# Single substitutions in a minibinder against tRNA (cytidine(34)-2'-O)-methyltransferase

The target, tRNA (cytidine(34)-2'-O)-methyltransferase, had the sequence: MFNIVLFEPEIPPNTGNIIRVCANTGCRLHLIEPLGFELDDKRLRRAGLDYGEWQSVVTHANWDAFIKQQAPERLWALSTKGTKFHHEVSIGEGDYLVFGPETRGLPMEILEYITFDNVLRIPMLPNSRSMNLSNAASVMVYEAWRQLGFAGSK

The starting design, an 86-residue minibinder, had the sequence: SRYLNVEVELESKKKVEIFRFKAEKGKNKRKLLRFEGETYVVLVYAENKIEKIFYLGKKIFDGKLELGESVVVTKEGVEVKVILSN

Backbone model:
């Protein structure tokens, strides 16, 4: 199981898709406020998420509150500033994968907190633009799960 | 030696606590310390230097601590003293 962390997410359908991916993979989802939407937003409710899928979602008032509550030891950030590809590092069970807001990315201070060695990017073609947040989260979850040999899958 | 010795002393009006850990030379090390319910992170970078200290998610030291040196940083009534040795 991994921890997926969305820092100040902005777009309800992206968060809805990530809740589903976390439910499918046994990951816990952390939302760092402020959100660009309300949790009772109808666009989010239209994702058709059941009660169990919502139970894996935890919200935190800010980054400091998240750090205080979770005391995360192993963090990885997804950012275009990454010096390593996602497959070039060893991601362990219980690790935290941190994603920035869709339009702004992660602040520099968060990247420094995580350390630059742990800032990753997903390989893309040279002329490619930014990857959708829910796609990036899905790619990262499945790469991390692949590294564990898809333990617990059918 | 393959390791650096890192000593971190945290002192408030109420308490002094000393943390000791090893950092492997040539590798980055992130060490999380808890003192009086608060979280501190010490970063030792591959050049065998302490470069950053955080209180929760906020940076309180950004510099370079070389082998044989020490640094003292104060944040909200807590004194953080870091010593790096071989």
């Amino acid at each position: 199981m991994f921890n997926i962390v969305l820092f100040e997410p902005e777009i309800p359908p992206n968060t809805g898709n990530i809740i589903r991916v976390c439910a499918n993979t046994g990951c816990r989802l952390h939302l760092i406020e402020p959100l660009g939407f309300e949790l009772d937003d109808k666009r989010l409710r239209r994702a058709g998420l059941d009660y169990g899928e919502w139970q894996s979602v935890v919200t935190h008032a800010n980054w400091d509150a998240f750090i205080k509550q979770q005391a995360p030891e192993r963090l990885w950030a997804l950012s275009t500033k990454g010096t390593k590809f996602h497959h070039e590092v060893s991601i362990g069970e219980g690790d935290y994968l941190v994603f920035g807001p869709e339009t702004r990315g992660l602040p520099m201070e968060i990247l420094e907190y995580i350390t630059f060695d742990n800032v990753l990017r997903i390989p893309m073609l040279p002329n490619s633009r930014s990857m959708n947040l829910s796609n990036a989260a899905s790619v990262m979850v499945y790469e991390a799960w692949r590294q564990l040999g898809f333990a617990g899958s059918k | 030696s393959r390791y650096l010795n890192v000593e971190v002393e945290l002192e408030s009006k109420k308490k002094v606590e000393i943390f000791r850990f090893k950092a492997e030379k040539g590798k980055n090390k992130r060490k999380l310390l808890r003192f009086e319910g608060e979280t501190y992170v010490v970063l030792v970078y591959a050049e065998n230097k302490i470069e950053k200290i955080f209180y929760l998610g906020k940076k309180i030291f950004d510099g370079k601590l070389e082998l044989g040196e020490s640094v003292v940083v104060t944040k909200e009534g807590v004194e953080v003293k870091v010593i790096l040795s071989n």

The site on the target included a helix bearing Trp63, Asp64, Ile67 and Lys68, followed by a loop (Ala71, Pro72, Glu73) and the strand residue Leu75. It also took in a second helix (Glu109, Glu112, Tyr113, Ile114) and the loop after it (Thr115, Phe116, Asp117). The binder faced this mixture of charged and nonpolar groups with several strands and their connecting loops.

Every structure and binding outcome described here was computed, and none was measured. Each step made one substitution in the parent sequence, meaning the best design up to that point, and was judged against it.

## The strands facing target Tyr113 and the Ala71 loop

Step 1, F54Y, was predicted to be deleterious. Binder Phe54, on strand 5, had packed against target Glu112 and Tyr113, whereas the tyrosine variant could not be placed confidently on the target. Tyrosine adds only a hydroxyl to the ring, so the position may have lacked room or a hydrogen-bonding partner for that group.

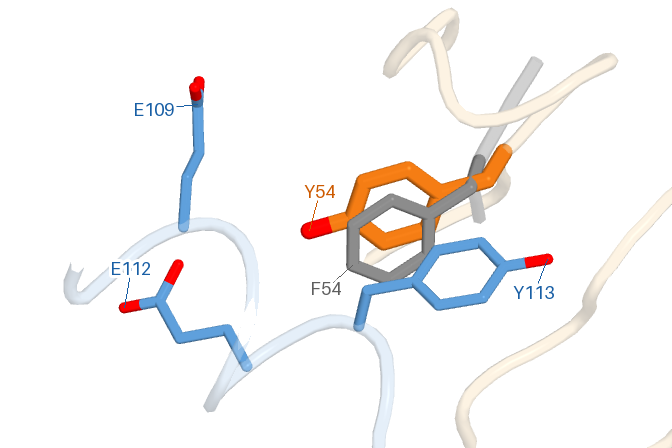
F54Y near target Glu109, Glu112 and Tyr113, with the old side chain gray, the new one orange and the target's residues blue. Each close-up shows one of several predicted models, with close polar atoms joined by dashes; the discussion ignores those that don't recur across predictions.

Computed binding went down with L32I in step 2. Leu32, on the binder's strand 3, had rested against target Glu73, and no reliable complex was obtained with isoleucine. The two residues are equal in size, which suggested that branching closer to the backbone altered the fit.

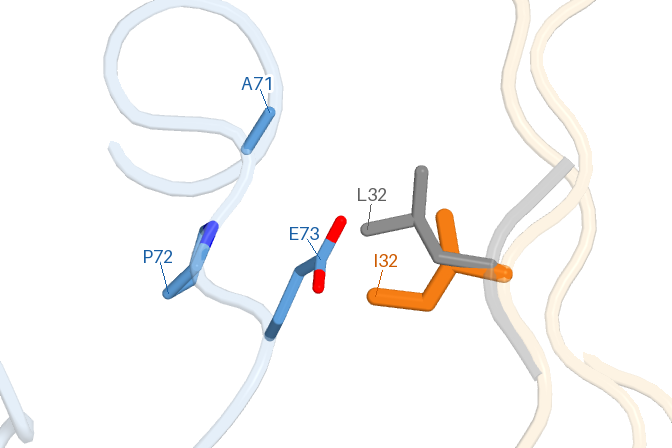
L32I laid onto the parent's pose, with target Ala71, Pro72 and Glu73.

In step 3, R34F was expected to reduce affinity. Binder Arg34, on the same strand, had only grazed target Lys68 and Ala71, yet phenylalanine left the binding mode uncertain. Such marginal contacts did not explain the result.

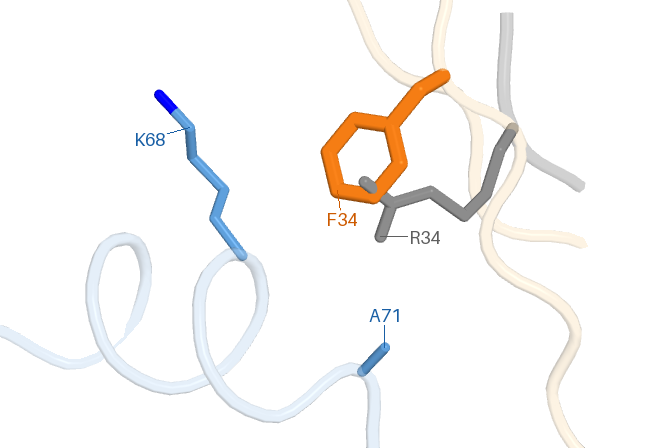
R34F beside target Lys68 and Ala71.

## Around the helix bearing target Asp64 and Lys68

G57H, in step 4, lowered computed binding. Binder Gly57 lay in the loop between strands 5 and 6, where its backbone hydrogen-bonded to target Asp64. The histidine variant had no dependable pose. Glycine permits close approach and unusual backbone angles, and a side chain could have interfered with either.

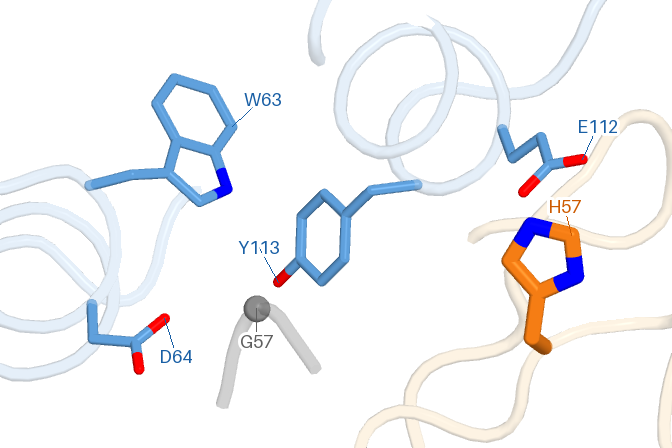
G57H laid onto the parent's pose, with target Trp63, Asp64, Glu112 and Tyr113.

Step 5 tested K58E, which was predicted to be deleterious. Lys58, on the binder's strand 6, had formed a salt bridge with target Asp64. Glutamate presumably turned that attraction into repulsion, although the modelled complex was too uncertain to show it.

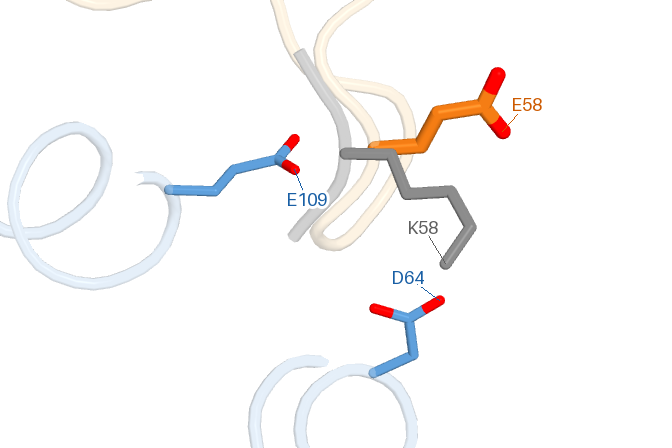
K58E with target Asp64 and Glu109.

With E38R in step 6, computed binding also fell. Binder Glu38, on strand 4, had paired with target Lys68, and the arginine variant was not positioned with confidence. Arginine would put a positive charge opposite the lysine. Together with step 5, this suggested that the helix favored a complementary charge at each of these two points.

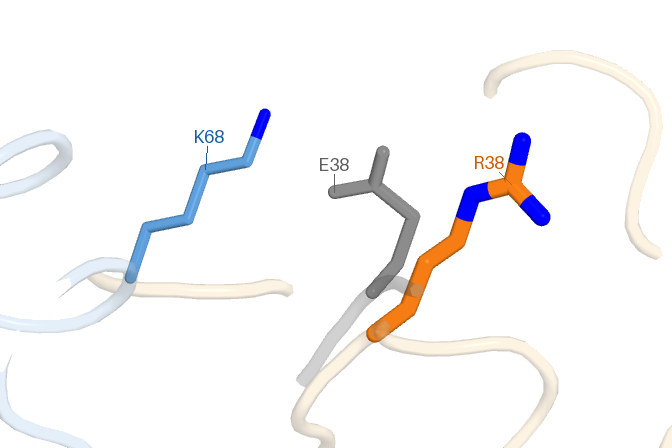
E38R opposite target Lys68.

## Binder strand 4 and the Leu56 loop

L43Y was expected to reduce affinity in step 7. Binder Leu43, on strand 4, had made only glancing contact with target Glu112 and Thr115. No trustworthy pose emerged for tyrosine. The larger ring may have been hard to accommodate, but the contacts gave little evidence of a cause.

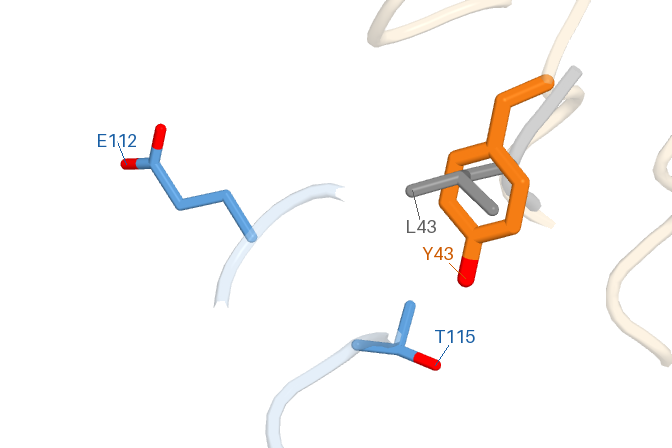
L43Y near target Glu112 and Thr115.

In step 8, L56Q was predicted to be deleterious. The binder's loop residue Leu56 had packed against target Asp64 and Lys68, while the glutamine variant's placement was unresolved. Charged residues also offer carbon surface, particularly the long stem of lysine, and leucine probably fitted that surface better than a polar amide did.

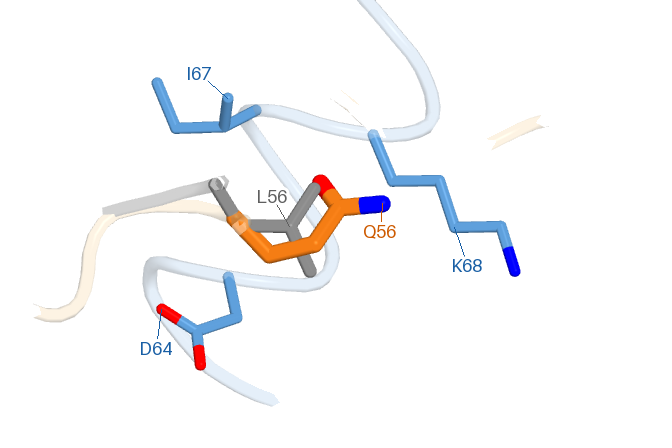
L56Q with target Asp64, Ile67 and Lys68.

Step 9 introduced T39I, and computed binding went up sharply. Binder Thr39, on strand 4, had scarcely reached target Ile67, whereas Ile39 packed against both Ile67 and Ala71. Isoleucine keeps the branched shape that suits a strand but replaces threonine's hydroxyl with a larger nonpolar group. Better coverage of this hydrophobic patch was the likely source of the gain, which came despite the loss of packing between binder Lys52 and target Glu112. The T39I design became the parent sequence.

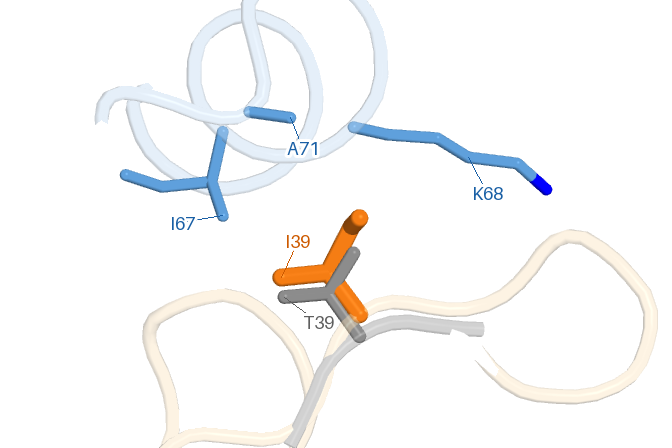
T39I facing target Ile67, Lys68 and Ala71.

G57L, in step 10, was expected to reduce affinity greatly. The backbone of binder Gly57 had still been hydrogen-bonded to target Asp64, and leucine left no convincing complex. Since both polar histidine and nonpolar leucine had fared poorly, the constraint appeared to be space or loop geometry more than side-chain chemistry.

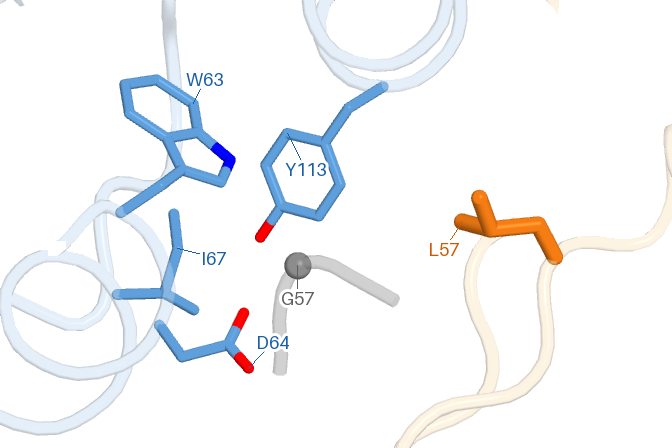
G57L laid onto the parent's pose, with target Trp63, Asp64, Ile67 and Tyr113.

Computed binding declined with L56Y in step 11. Binder Tyr56 retained leucine's packing on target Lys68 but not on Asp64, and the binder shifted. Its Val42 took over from Val41 against target Tyr113, its Ile39 left target Ile67, and the salt bridge from its Lys58 to target Asp64 was lost. Along with the glutamine result, this suggested that leucine's compact, nonpolar shape helped seat the loop on the helix.

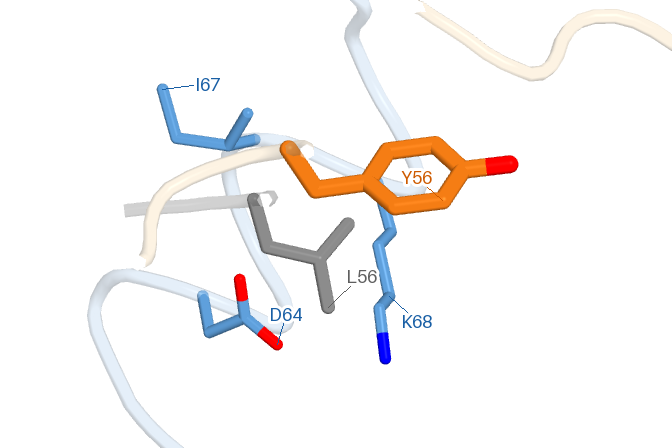
L56Y with target Asp64, Ile67 and Lys68.

## Binder strands around target Tyr113 and Ala71

Step 12, R30I, was predicted to be strongly deleterious. Arg30, on the binder's strand 3, had hydrogen-bonded to the backbones of target Glu73 and Tyr113, and had both packed on and hydrogen-bonded to the Tyr113 side chain. The isoleucine variant could not be reliably positioned. A short hydrocarbon has neither arginine's reach nor its hydrogen-bond donors, so it probably could not link these separate segments of the target.

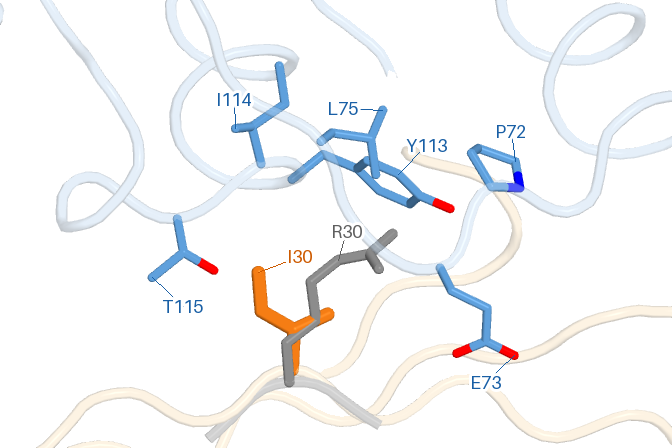
R30I laid onto the parent's pose, with target Pro72, Glu73, Leu75, Tyr113, Ile114 and Thr115.

F54Y was tested again in step 13, now alongside Ile39, and computed binding dropped steeply. As before, binder Phe54 had lain against target Glu112 and Tyr113, and tyrosine gave an uncertain complex. The added packing at position 39 evidently did not make the hydroxyl tolerable.

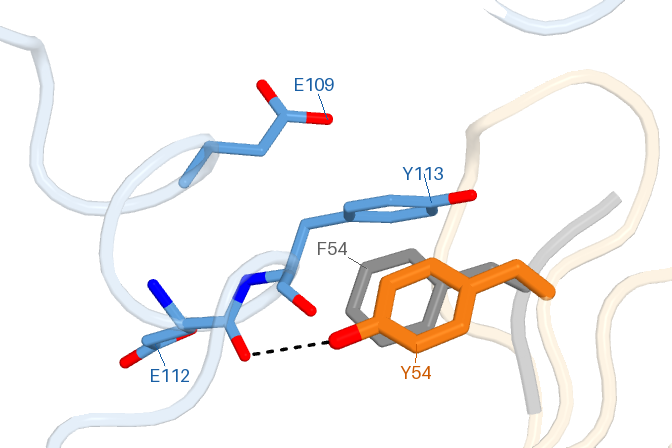
F54Y with target Glu109, Glu112 and Tyr113.

In step 14, R34Y was expected to reduce affinity by a wide margin. Binder Arg34 had only brushed target Ala71 in this parent, and the variant's pose was undetermined. Both aromatic replacements at this position had now been unfavorable. Loss of the positive charge or of a flexible side chain might have mattered, but the contacts did not establish why.

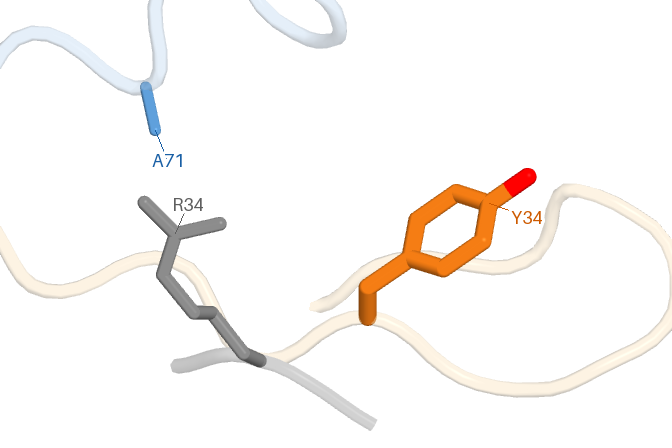
R34Y next to target Ala71.

## The interface edge near target Thr115 and Asp117

K22L, in step 15, brought a large fall in computed binding. Position 22, on the binder's strand 2, had no persistent target contact as either lysine or leucine, yet the pose moved. Binder Arg30 lost its hydrogen bonds to the target's Glu73 backbone and Tyr113 side chain, and instead packed on Ile114 and bonded to its backbone. Binder Arg34 gained a hydrogen bond to the backbone of target Lys68, while binder Ile39 came away from target Ile67. The new contacts apparently did not compensate for the old ones, and how the substitution caused the shift remained unclear.

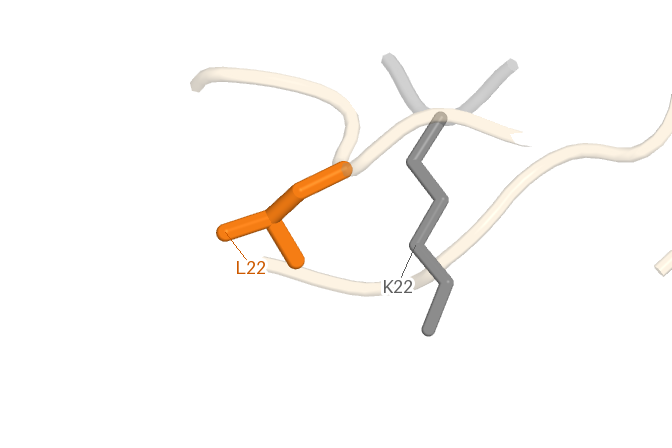
K22L with the old binder laid onto the new pose and no target residue close enough to be drawn.

Step 16, N28W, was predicted to be beneficial. In the parent sequence, the binder's loop residue Asn28 had packed on target Thr115. Trp28 packed on both Thr115 and Asp117, and its backbone hydrogen-bonded to Asp117. Elsewhere, binder Arg30 gained a hydrogen bond to the backbone of target Pro72, and binder Leu43 settled against target Thr115. The broad indole ring probably covered this target loop more fully and helped seat the neighboring strands. N28W was carried forward with T39I in the new parent sequence.

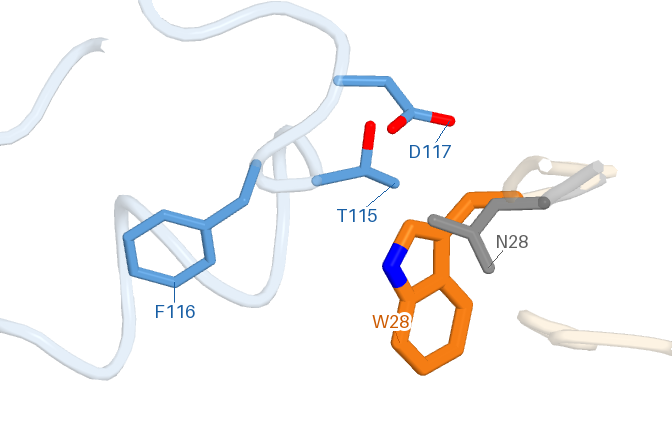
N28W with target Thr115, Phe116 and Asp117.

When R30I was repeated in step 17, computed binding again went down markedly. Binder Arg30 had by then been bonded to the backbones of target Pro72, Glu73 and Tyr113 and to the Tyr113 side chain, and had packed on Tyr113 and Thr115. Isoleucine once more yielded no credible pose, which suggested that the packing of binder Trp28 could not stand in for this polar network.

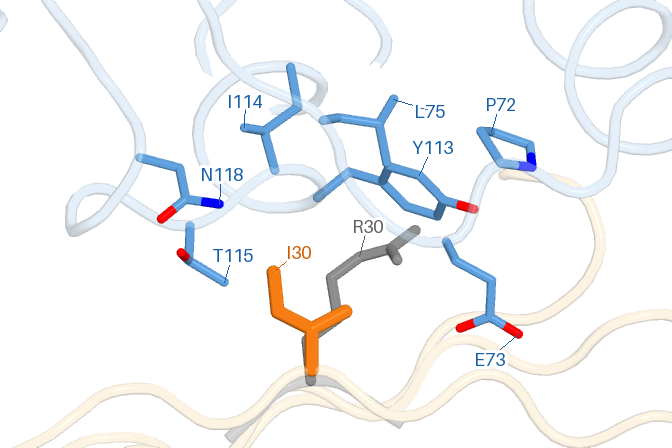
R30I laid onto the parent's pose, with target residues including Pro72, Glu73, Tyr113 and Thr115.

K27L was predicted to be highly deleterious in step 18. The binder's loop residue Lys27 had lightly touched target Asp117, whereas Leu27 packed on target Arg74 and Trp76 in a shifted pose. Binder Trp28 exchanged its backbone hydrogen bond to target Asp117 for one from its side chain. Binder Lys29 packed on target Glu73 but approached the like charge of target Arg74, and binder Arg30 lost its bonds to the target's Pro72 and Glu73 backbones. The new hydrophobic contact may have drawn the loop out of place at the expense of the arginine network.

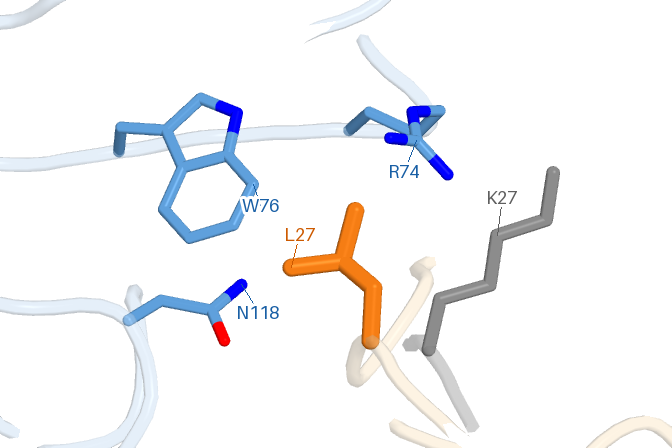
K27L with the old binder laid onto the new pose, showing target Arg74, Trp76 and Asn118.

## The complex as a whole

The best design overall was N28W/T39I. Its interface was modelled with confidence, and its computed binding was far above that of the starting design.

Its sequence was: SRYLNVEVELESKKKVEIFRFKAEKGKWKRKLLRFEGEIYVVLVYAENKIEKIFYLGKKIFDGKLELGESVVVTKEGVEVKVILSN

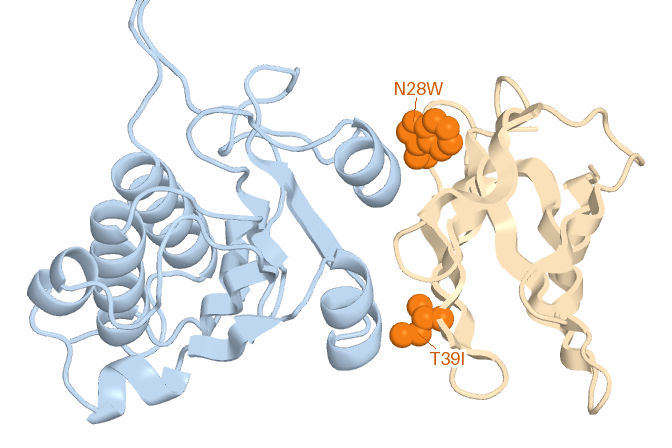
The whole final complex, with the target pale blue, the binder pale orange and the substituted side chains, N28W/T39I, as orange spheres.

## What the predictions favored against this target

The predictions favored a branched hydrophobic residue at binder position 39, where isoleucine covered target Ile67, Lys68 and Ala71, and a large aromatic at position 28, where tryptophan lay against target Thr115 and Asp117. Position 30 called for a long hydrogen-bond donor, with arginine linking the target's Pro72, Glu73 and Tyr113. Close packing favored phenylalanine at binder position 54, leucine at 32, 43 and 56, and glycine at 57.

Complementary charges bordered this packing, with binder Glu38 opposite target Lys68 and binder Lys58 opposite target Asp64. Binder Lys52 and Lys59 paired with target Glu112, and binder Val41 packed on target Tyr113, although these positions were not varied.

The predictions disfavored reversing the charge at binder position 38 or 58, replacing Arg30 with isoleucine, adding a bulky side chain at 57, and placing tyrosine at 43, 54 or 56. Nor did they support added hydrophobicity in general: aromatics at 34 and leucine at 22 or 27 all lowered computed binding. Larger nonpolar side chains were favored where they extended an existing contact and preserved the hydrogen bonds of binder Arg30.